# Designing a nanobody against a YbaB/EbfC family protein

The target is a nucleoid-associated protein of the YbaB/EbfC family, from Chloroflexota.

Target sequence: MSRQKNKPNKLSKGAGGIKGKFKQIQQLKQMQEEMKKTRSALAKEVVTVVSSEGGVTIEITGDQRVENILISKEFFASVDAKSLEDVLVKSVNEAIEQSQSLAASRLEKLTSGLGLGLS

Starting nanobody, numbered sequentially along the chain: QVQLQESGGGLVMTGGSLRLSCAVSGRIFDIAAYAWFRQAPGKEREFVSGMRLIDDSTYSADSVKDRFTISRDKTKNTVYLQMNSLKPEDTAVYYCAASRIMIRIPGGIILLDLYWGQGTQVTVSS

Computed backbone of the complex, before any changes:
């Protein structure tokens, strides 16, 4: 009995069925391997963000590890502890946001360029 | 906001040298990097050289890295591009740029939130 249509777009609907499932499993494994590579590459990429007020610089990796916080001498002398804390919260959150955006862009470019069925 | 004005472009013979200047004014306290880009006729704007301001480290495109040097004078708020051993393929409009966000990657940098100058023409003749 033929269940096949002239629509080869579903792997689970192939003539063998079992071959379609093996191919889907292999594609999932390849995607997982590429995602691990992407996370490893992101760990080597560093985003540098200067606070909008100036005086504070945050360095954060693409996998969201803060590597450096720099506070200029001039800025430090011009603020009290509460003001500095407020700027730091704002700056660290901006750095995290930029790191997350970098990671998202890398994953989108990876999946788009590889044709792994995520477009 | 930050304002950038290039100068020093012109006509120069192959093998010659030229120094471009970029006067920086306005809001500069949140800038992480300065850079030079160029655009030849009919081509897309391309990165030439950049400087990370936190430590003055520099990055250059492979096509120019042995010939072009970015630098700055903090007291004058001026960014320079020293161009040596010029070739006809260096003919382009050169743009100064400033960036609040830079990403260091293996082998280079990516600059985001760019502000641009108006550009200066460099023409290298044989």
């Amino acid at each position: 009995m033929s269940r096949q249509k002239n629509k080869p777009n579903k792997l689970s609907k192939g003539a063998g069925g079992i071959k379609g499932k093996f191919k889907q499993i292999q594609q999932l494994k390849q995607m997982q391997e590429e995602m691990k590579k992407t996370r490893s590459a992101l760990a080597k990429e560093v985003v540098t963000v200067v606070s909008s007020e100036g005086g504070v610089t945050i360095e954060i990796t693409g996998d969201q590890r803060v590597e450096n916080i720099l506070i200029s001498k001039e800025f430090f002398a011009s603020v009290d502890a509460k003001s500095l804390e407020d700027v730091l919260v704002k700056s660290v959150n901006e750095a995290i946001e930029q790191s997350q955006s970098l990671a998202a862009s890398r994953l989108e470019k990876l999946t788009s360029g590889l044709g792994l069925g995520l477009s | 906001q930050v304002q950038l004005q290039e100068s020093g472009g012109g006509l120069v013979m192959t093998g010659g040298s030229l120094r471009l200047s970029c006067a920086v004014s306005g809001r500069i306290f949140d800038i992480a990097a300065y850079a030079w880009f160029r655009q030849a006729p009919g081509k897309e704007r391309e990165f030439v050289s950049g400087m990370r301001l936190i430590d003055d480290s520099t990055y250059s495109a492979d096509s120019v890295k042995d010939r072009f040097t970015i630098s700055r004078d903090k007291t004058k708020n001026t960014v320079y591009l020293q161009m040596n051993s010029l070739k006809p393929e260096d003919t382009a409009v050169y743009y100064c740029a400033a960036s609040r966000i830079m990403i260091r990657i293996p082998g280079g940098i990516i600059l985001l939130d760019l502000y641009w100058g108006q550009g200066t023409q460099v023409t290298v003749s044989s």

All structures and binding outcomes here are computed predictions, not laboratory measurements.

## M102G

Is the M102G variant predicted to bind worse than the parent sequence, our starting nanobody?

Result: Yes, it is predicted to bind worse. M102, in the binder's CDR3, makes a backbone-to-backbone hydrogen bond with T48 on a target strand. With glycine, the binder cannot be placed reliably. Glycine can make the same bond, but its flexibility may unsettle the extended shape needed for strand pairing. M102 stays.

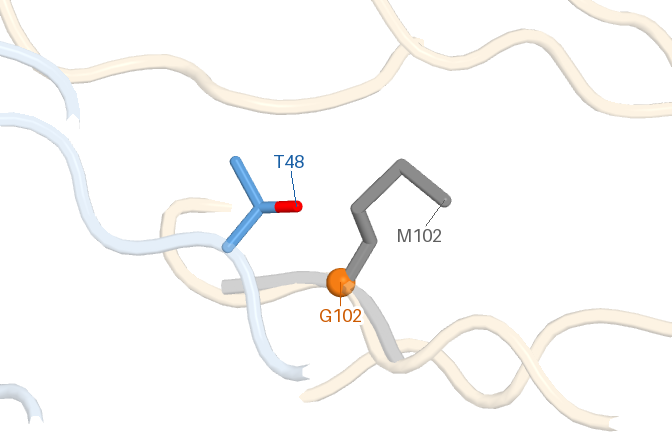
M102G beside target T48, with the old side chain in gray, the new one in orange and target residues in blue. The close-ups each come from a single predicted structure, whose polar contacts are dashed; the text follows the consensus of the predictions, so the two can differ.

## R52Y

Could R52Y give the binder a tighter predicted hold on the target?

Result: Yes, the modelled hold is much tighter. In CDR2, R52 forms a salt bridge with target E59. Tyrosine hydrogen-bonds to both E59 and target T48 and rests against T48, while binder R104 gains a salt bridge to E59. The likely advantage is that tyrosine links two target strands while another residue takes over the charge pairing. R52Y joins the parent sequence.

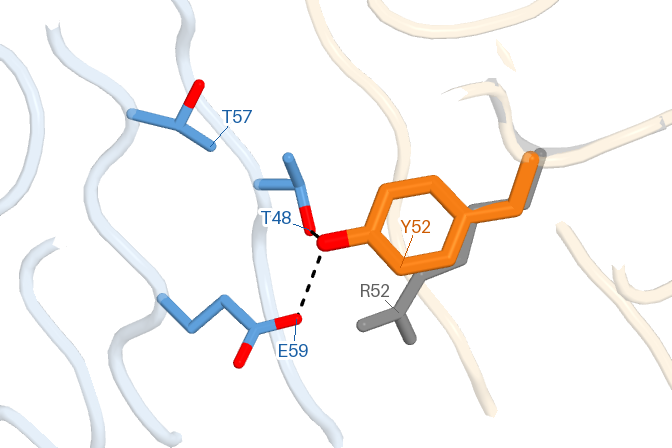
R52Y with target T48, T57 and E59.

## R27Q and D30T

Assume R27Q and D30T are introduced together. Is binding predicted to drop?

Result: No, it is predicted to rise sharply. In CDR1, R27 hydrogen-bonds to the backbone of target S52, and D30 lies against that serine. Afterwards, Q27 has no lasting contact and T30 only grazes target V50 through G54.

The gains appear in CDR3: R100 now pairs its backbone with target V50 and nestles against it, and P106 meets target E45. A looser CDR1 may let CDR3 settle better, though neither change can be credited alone. Both are carried forward.

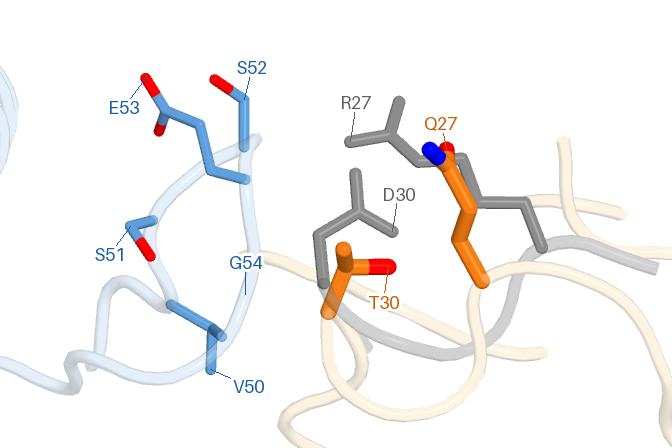
R27Q and D30T with target V50 through G54.

## R104F

Does R104F sacrifice predicted binding strength?

Result: Yes, a great deal of predicted strength is lost. In CDR3, R104 pairs its backbone with target V46, leans on that valine and forms the salt bridge to target E59. Phenylalanine keeps only the backbone bond. An uncharged ring cannot replace the charge pairing, which probably accounts for much of the loss. R104 stays.

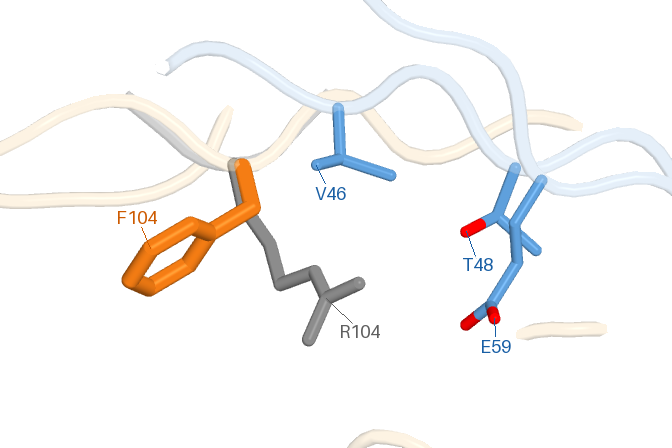
R104F with target V46, T48 and E59.

## I31Q

What is the predicted consequence of I31Q for target engagement?

Result: Probably no change in engagement. Isoleucine and glutamine at this CDR1 position both just brush target V50, although neighboring binder A32 now sits against target T48. So marginal a contact seems indifferent to whether the side chain is oily or polar. The parent sequence keeps I31.

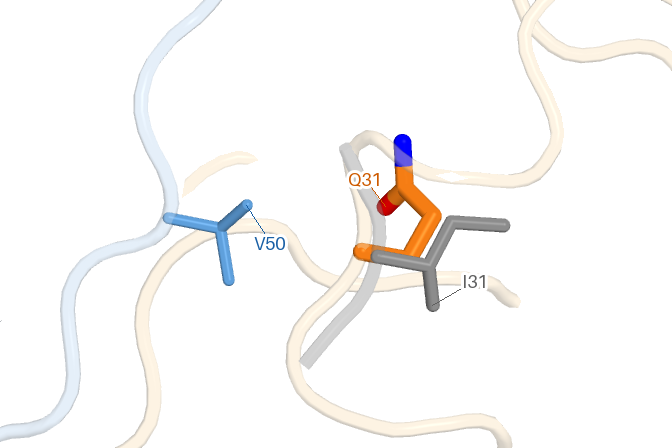
I31Q beside target V50.

## R104Y

Is the R104Y variant expected to bind worse than the parent sequence?

Result: Yes, its predicted binding is worse. Like phenylalanine, tyrosine keeps the backbone bond to target V46 but loses arginine's packing there and its salt bridge to target E59. The penalty is smaller than with phenylalanine, which the contacts do not explain. A hydroxyl appears to be no substitute for the positive charge, and R104 remains.

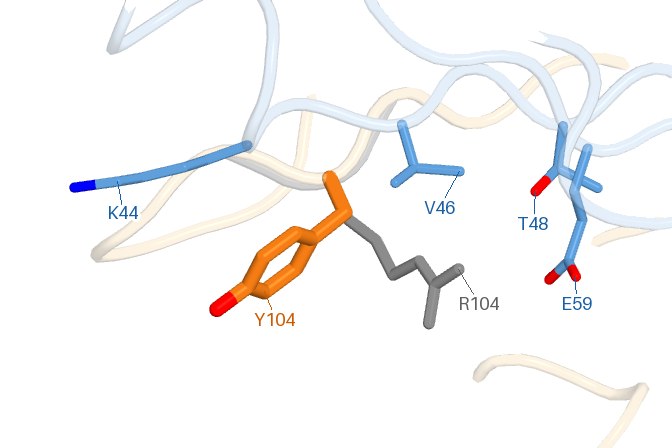
R104Y with target K44, V46, T48 and E59.

## A32P and R104T

Could A32P with R104T tighten the binder's modelled hold?

Result: No, the predicted hold is far looser. In CDR1, A32 lightly touches target T48 and V50, whereas proline presses against V50. T104 retains only the backbone bond to target V46, and binder Y52 loses its hydrogen bond to T48. Losing the E59 salt bridge again fits the earlier results at 104, but proline may share the blame. Neither change is kept.

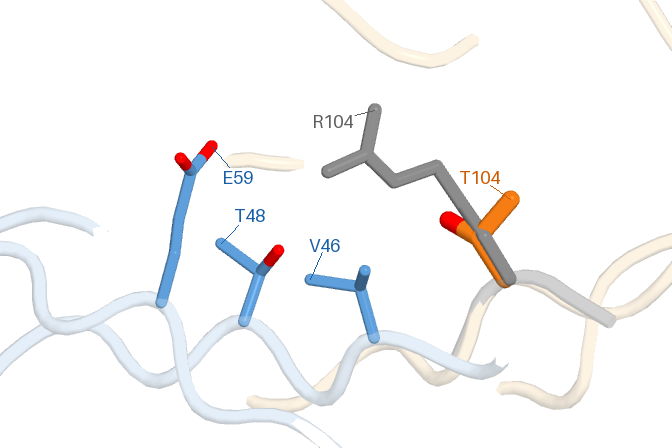
R104T with target V46, T48 and E59.

## R100Y and I103L

Suppose R100Y and I103L are both made. Is binding predicted to drop?

Result: Yes, it is predicted to drop steeply. In CDR3, R100 hydrogen-bonds to the backbone of target V50, lies against that residue and forms a salt bridge with E94 on a target helix. Binder I103 fits against target V47 and L102.

The variant has no dependable bound structure. Tyrosine removes a charge and leucine reshapes a hydrophobic contact, so either could contribute. The parent sequence stands.

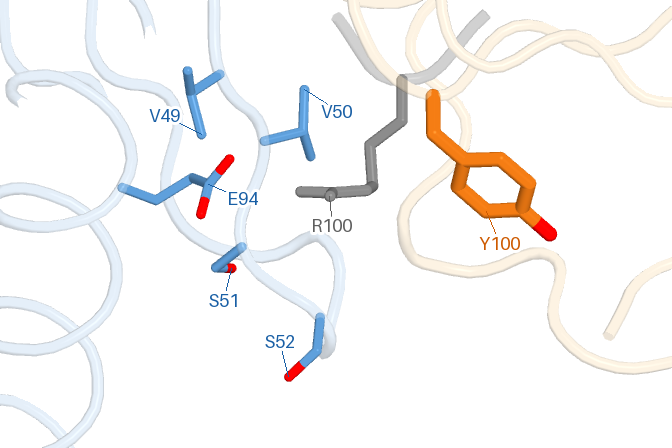
R100Y with target V49, V50, S51, S52 and E94.

## T30N

Does T30N cost any predicted binding strength?

Result: No, predicted strength is preserved. T30 in CDR1 skims target V50 through G54, while asparagine settles against target S52 and hydrogen-bonds to its backbone. A new hydrogen bond need not be a net gain, perhaps because water satisfies the same groups about as well at the rim of an interface. T30 is retained.

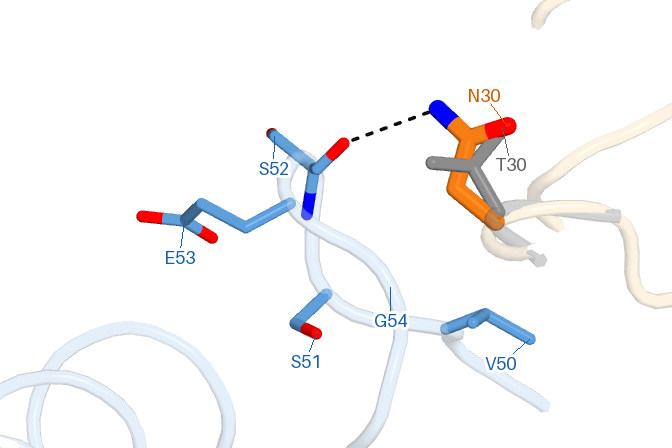
T30N with target V50 through G54.

## Y52L

How is Y52L predicted to affect target engagement?

Result: Probably weaker engagement. Leucine loses tyrosine's hydrogen bonds to target T48 and E59 and makes no lasting contact of its own. Binder I54 now meets E59 and binder M102 meets T48, but this does not make up the loss. The polar site seems to need tyrosine's reach and hydroxyl, beyond mere hydrophobic bulk. Y52 stays.

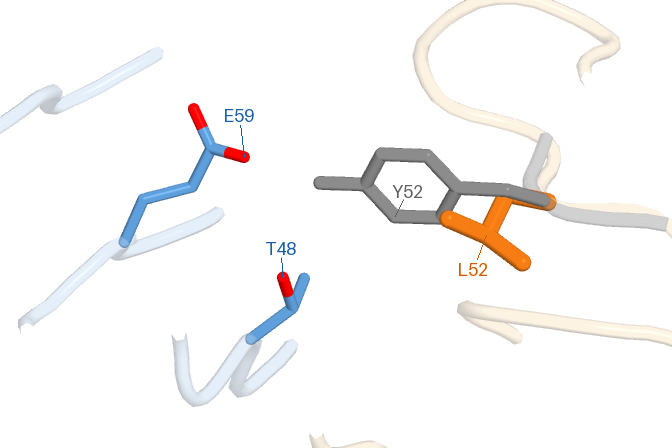
Y52L with target T48 and E59.

## R100I and I103S

Is the variant with R100I and I103S predicted to bind worse than the parent sequence?

Result: Yes, far worse in the prediction, and its position on the target becomes uncertain. Isoleucine cannot reproduce R100's salt bridge to target E94. Small, polar serine is also a poor chemical match for target V47 and L102, which I103 covers. The two effects cannot be separated, and both changes are dropped.

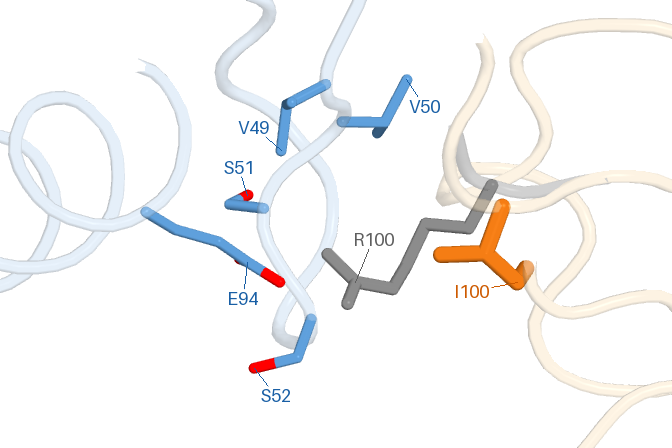
R100I, laid onto the parent sequence's pose, with target V49, V50, S51, S52 and E94.

## F29R and I31P

Could F29R and I31P together give a tighter predicted hold?

Result: No, the modelled hold stays similar. F29 in CDR1 only grazes target V50, G54 and G55. Arginine hydrogen-bonds to the backbone of target E53 and rests on G54. Proline, like I31, just brushes V50, and binder I54 gains contact with target E59. Extra contacts with this target loop again seem to count for little, and the parent sequence is unchanged.

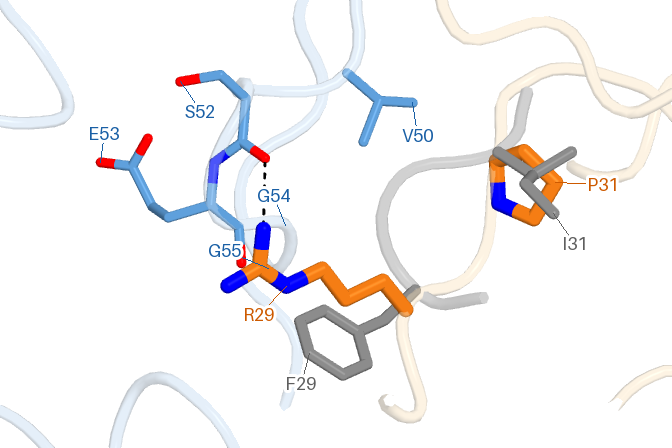
F29R and I31P with target V50, S52, E53, G54 and G55.

## I103V

Assume I103V is introduced. Is binding predicted to drop?

Result: No, it is predicted to stay level. Valine is one carbon smaller than isoleucine but still reaches target V47 and L102, a hydrophobic patch formed by a strand and a helix. Both side chains are nonpolar and branch at the beta carbon, which may be enough here. The parent sequence keeps I103.

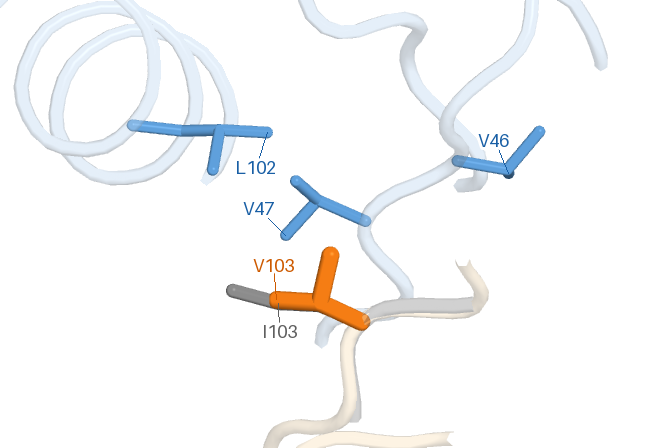
I103V with target V46, V47 and L102.

## M102V

Does M102V sacrifice predicted binding strength?

Result: No, predicted strength improves. Valine keeps methionine's backbone bond with target T48. Three packing contacts actually disappear: binder I54 with target L70, binder I103 with target V47, and binder R104 with target V46.

The contacts therefore do not explain the gain. One possibility is that valine, which favors extended strands, steadies CDR3 for pairing. That would also fit the decline with flexible glycine. M102V joins the parent sequence.

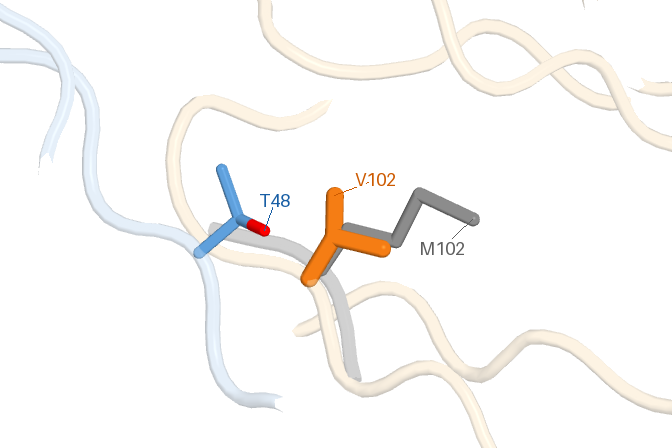
M102V beside target T48.

## I101E

What does the prediction say about I101E and target engagement?

Result: Probably much weaker engagement. I101 in CDR3 nestles against target V49 and Q98, where strand meets helix. With glutamate, no reliable binding pose emerges. The change likely removes hydrophobic packing and forces a negative charge against valine, not far from acidic target E94. I101 stays.

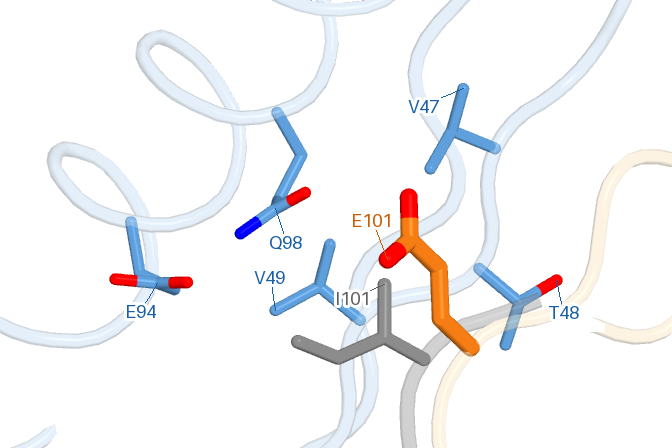
I101E with target V47, T48, V49, E94 and Q98.

## R100Q and V102M

Is the variant with R100Q and V102M expected to bind worse than the parent sequence?

Result: Yes, it is predicted to bind far worse. In the parent sequence, R100 engages target V50, S52 and E94, and V102 pairs with target T48. The variant cannot be docked with confidence.

V102M simply restores the previous parent sequence, which had a well-defined pose, so the loss of that pose points to R100Q. Glutamine is polar but lacks the charge to form a salt bridge with E94. Neither change is kept.

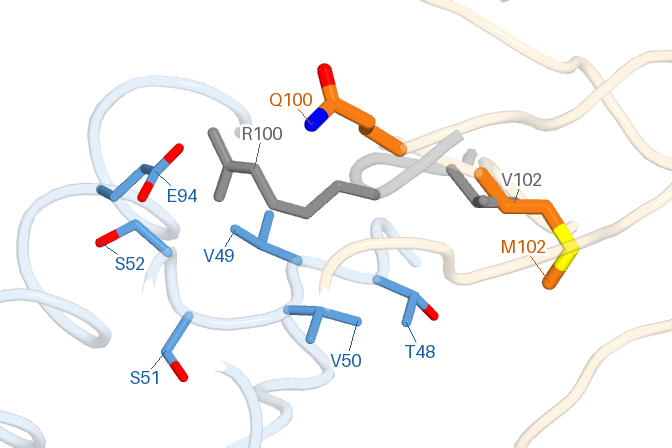
R100Q and V102M with target T48 through S52 and E94.

## F29N and T30S

Could F29N with T30S tighten the predicted hold?

Result: No, the computed hold is about the same. N29 skims target V50, G54 and G55 just as phenylalanine does, and S30 rests against target S52 in place of threonine's glancing contacts. Giving up an aromatic ring at no apparent cost suggests that this part of CDR1 bears little load. The parent sequence stands.

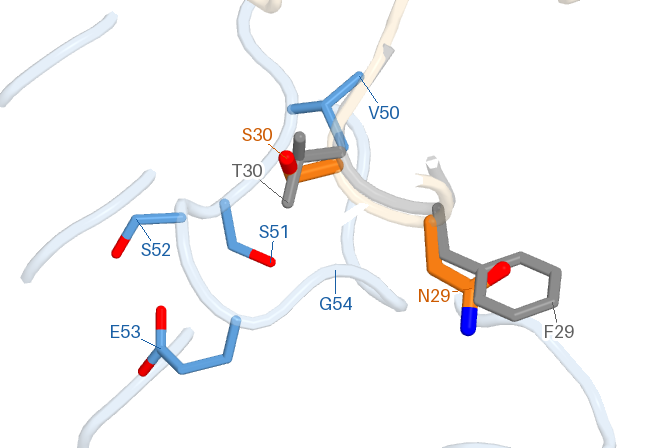
F29N and T30S with target V50 through G54.

## T30D and Y52K

Suppose T30D and Y52K are introduced together. Is binding predicted to drop?

Result: Yes, it is predicted to fall a long way. D30 lies against target S52, where threonine made only light contact. K52 forms a salt bridge with target E59 but gives up tyrosine's hydrogen bond and packing with target T48.

Binder I54 and I103 gain contacts with target E59 and V47, respectively. However, binder R100 loses its hydrogen bonds to target V50, and binder I101 comes away from target V49. Both changes restore chemistry seen in the starting nanobody, and either may disturb CDR3. Neither is carried forward.

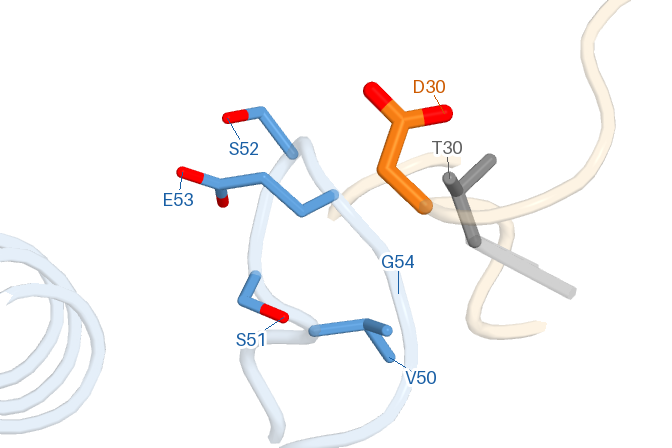
T30D with target V50 through G54.

## The overall best design

The best design carries R27Q, D30T, R52Y and M102V. It is predicted to bind far better than the starting nanobody, with a confidently modelled interface.

Final sequence: QVQLQESGGGLVMTGGSLRLSCAVSGQIFTIAAYAWFRQAPGKEREFVSGMYLIDDSTYSADSVKDRFTISRDKTKNTVYLQMNSLKPEDTAVYYCAASRIVIRIPGGIILLDLYWGQGTQVTVSS

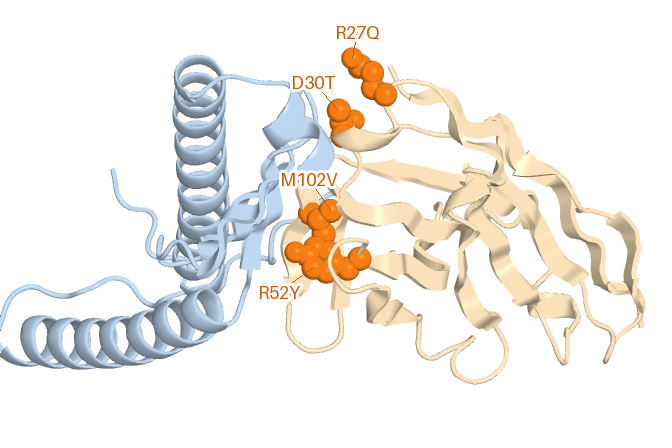
The whole final complex, with the target in pale blue, the binder in pale orange and side chains that differ from the start as orange spheres.

## What this target wants from a binder

The predictions favor an extended CDR3 whose backbone at 100, 102 and 104 pairs with target V50, T48 and V46. Arginine is preferred at both ends, with R100 reaching target E94 and R104 reaching target E59. Between them, the models favor hydrophobic I101 against target V49 and Q98, valine at 102, and isoleucine or valine at 103 against target L102.

In CDR2, tyrosine is the favored residue at 52, linking target T48 and E59. Binder I54 and I105 also touch target T57 and E45, though neither is varied here. CDR1 benefits from R27Q and D30T as a pair, and positions 29 to 31 then accept varied side chains with little predicted effect.

The predictions argue against removing either CDR3 arginine at 100 or 104, placing glutamate at 101 or glycine at 102, or trading Y52 for a side chain that abandons target T48.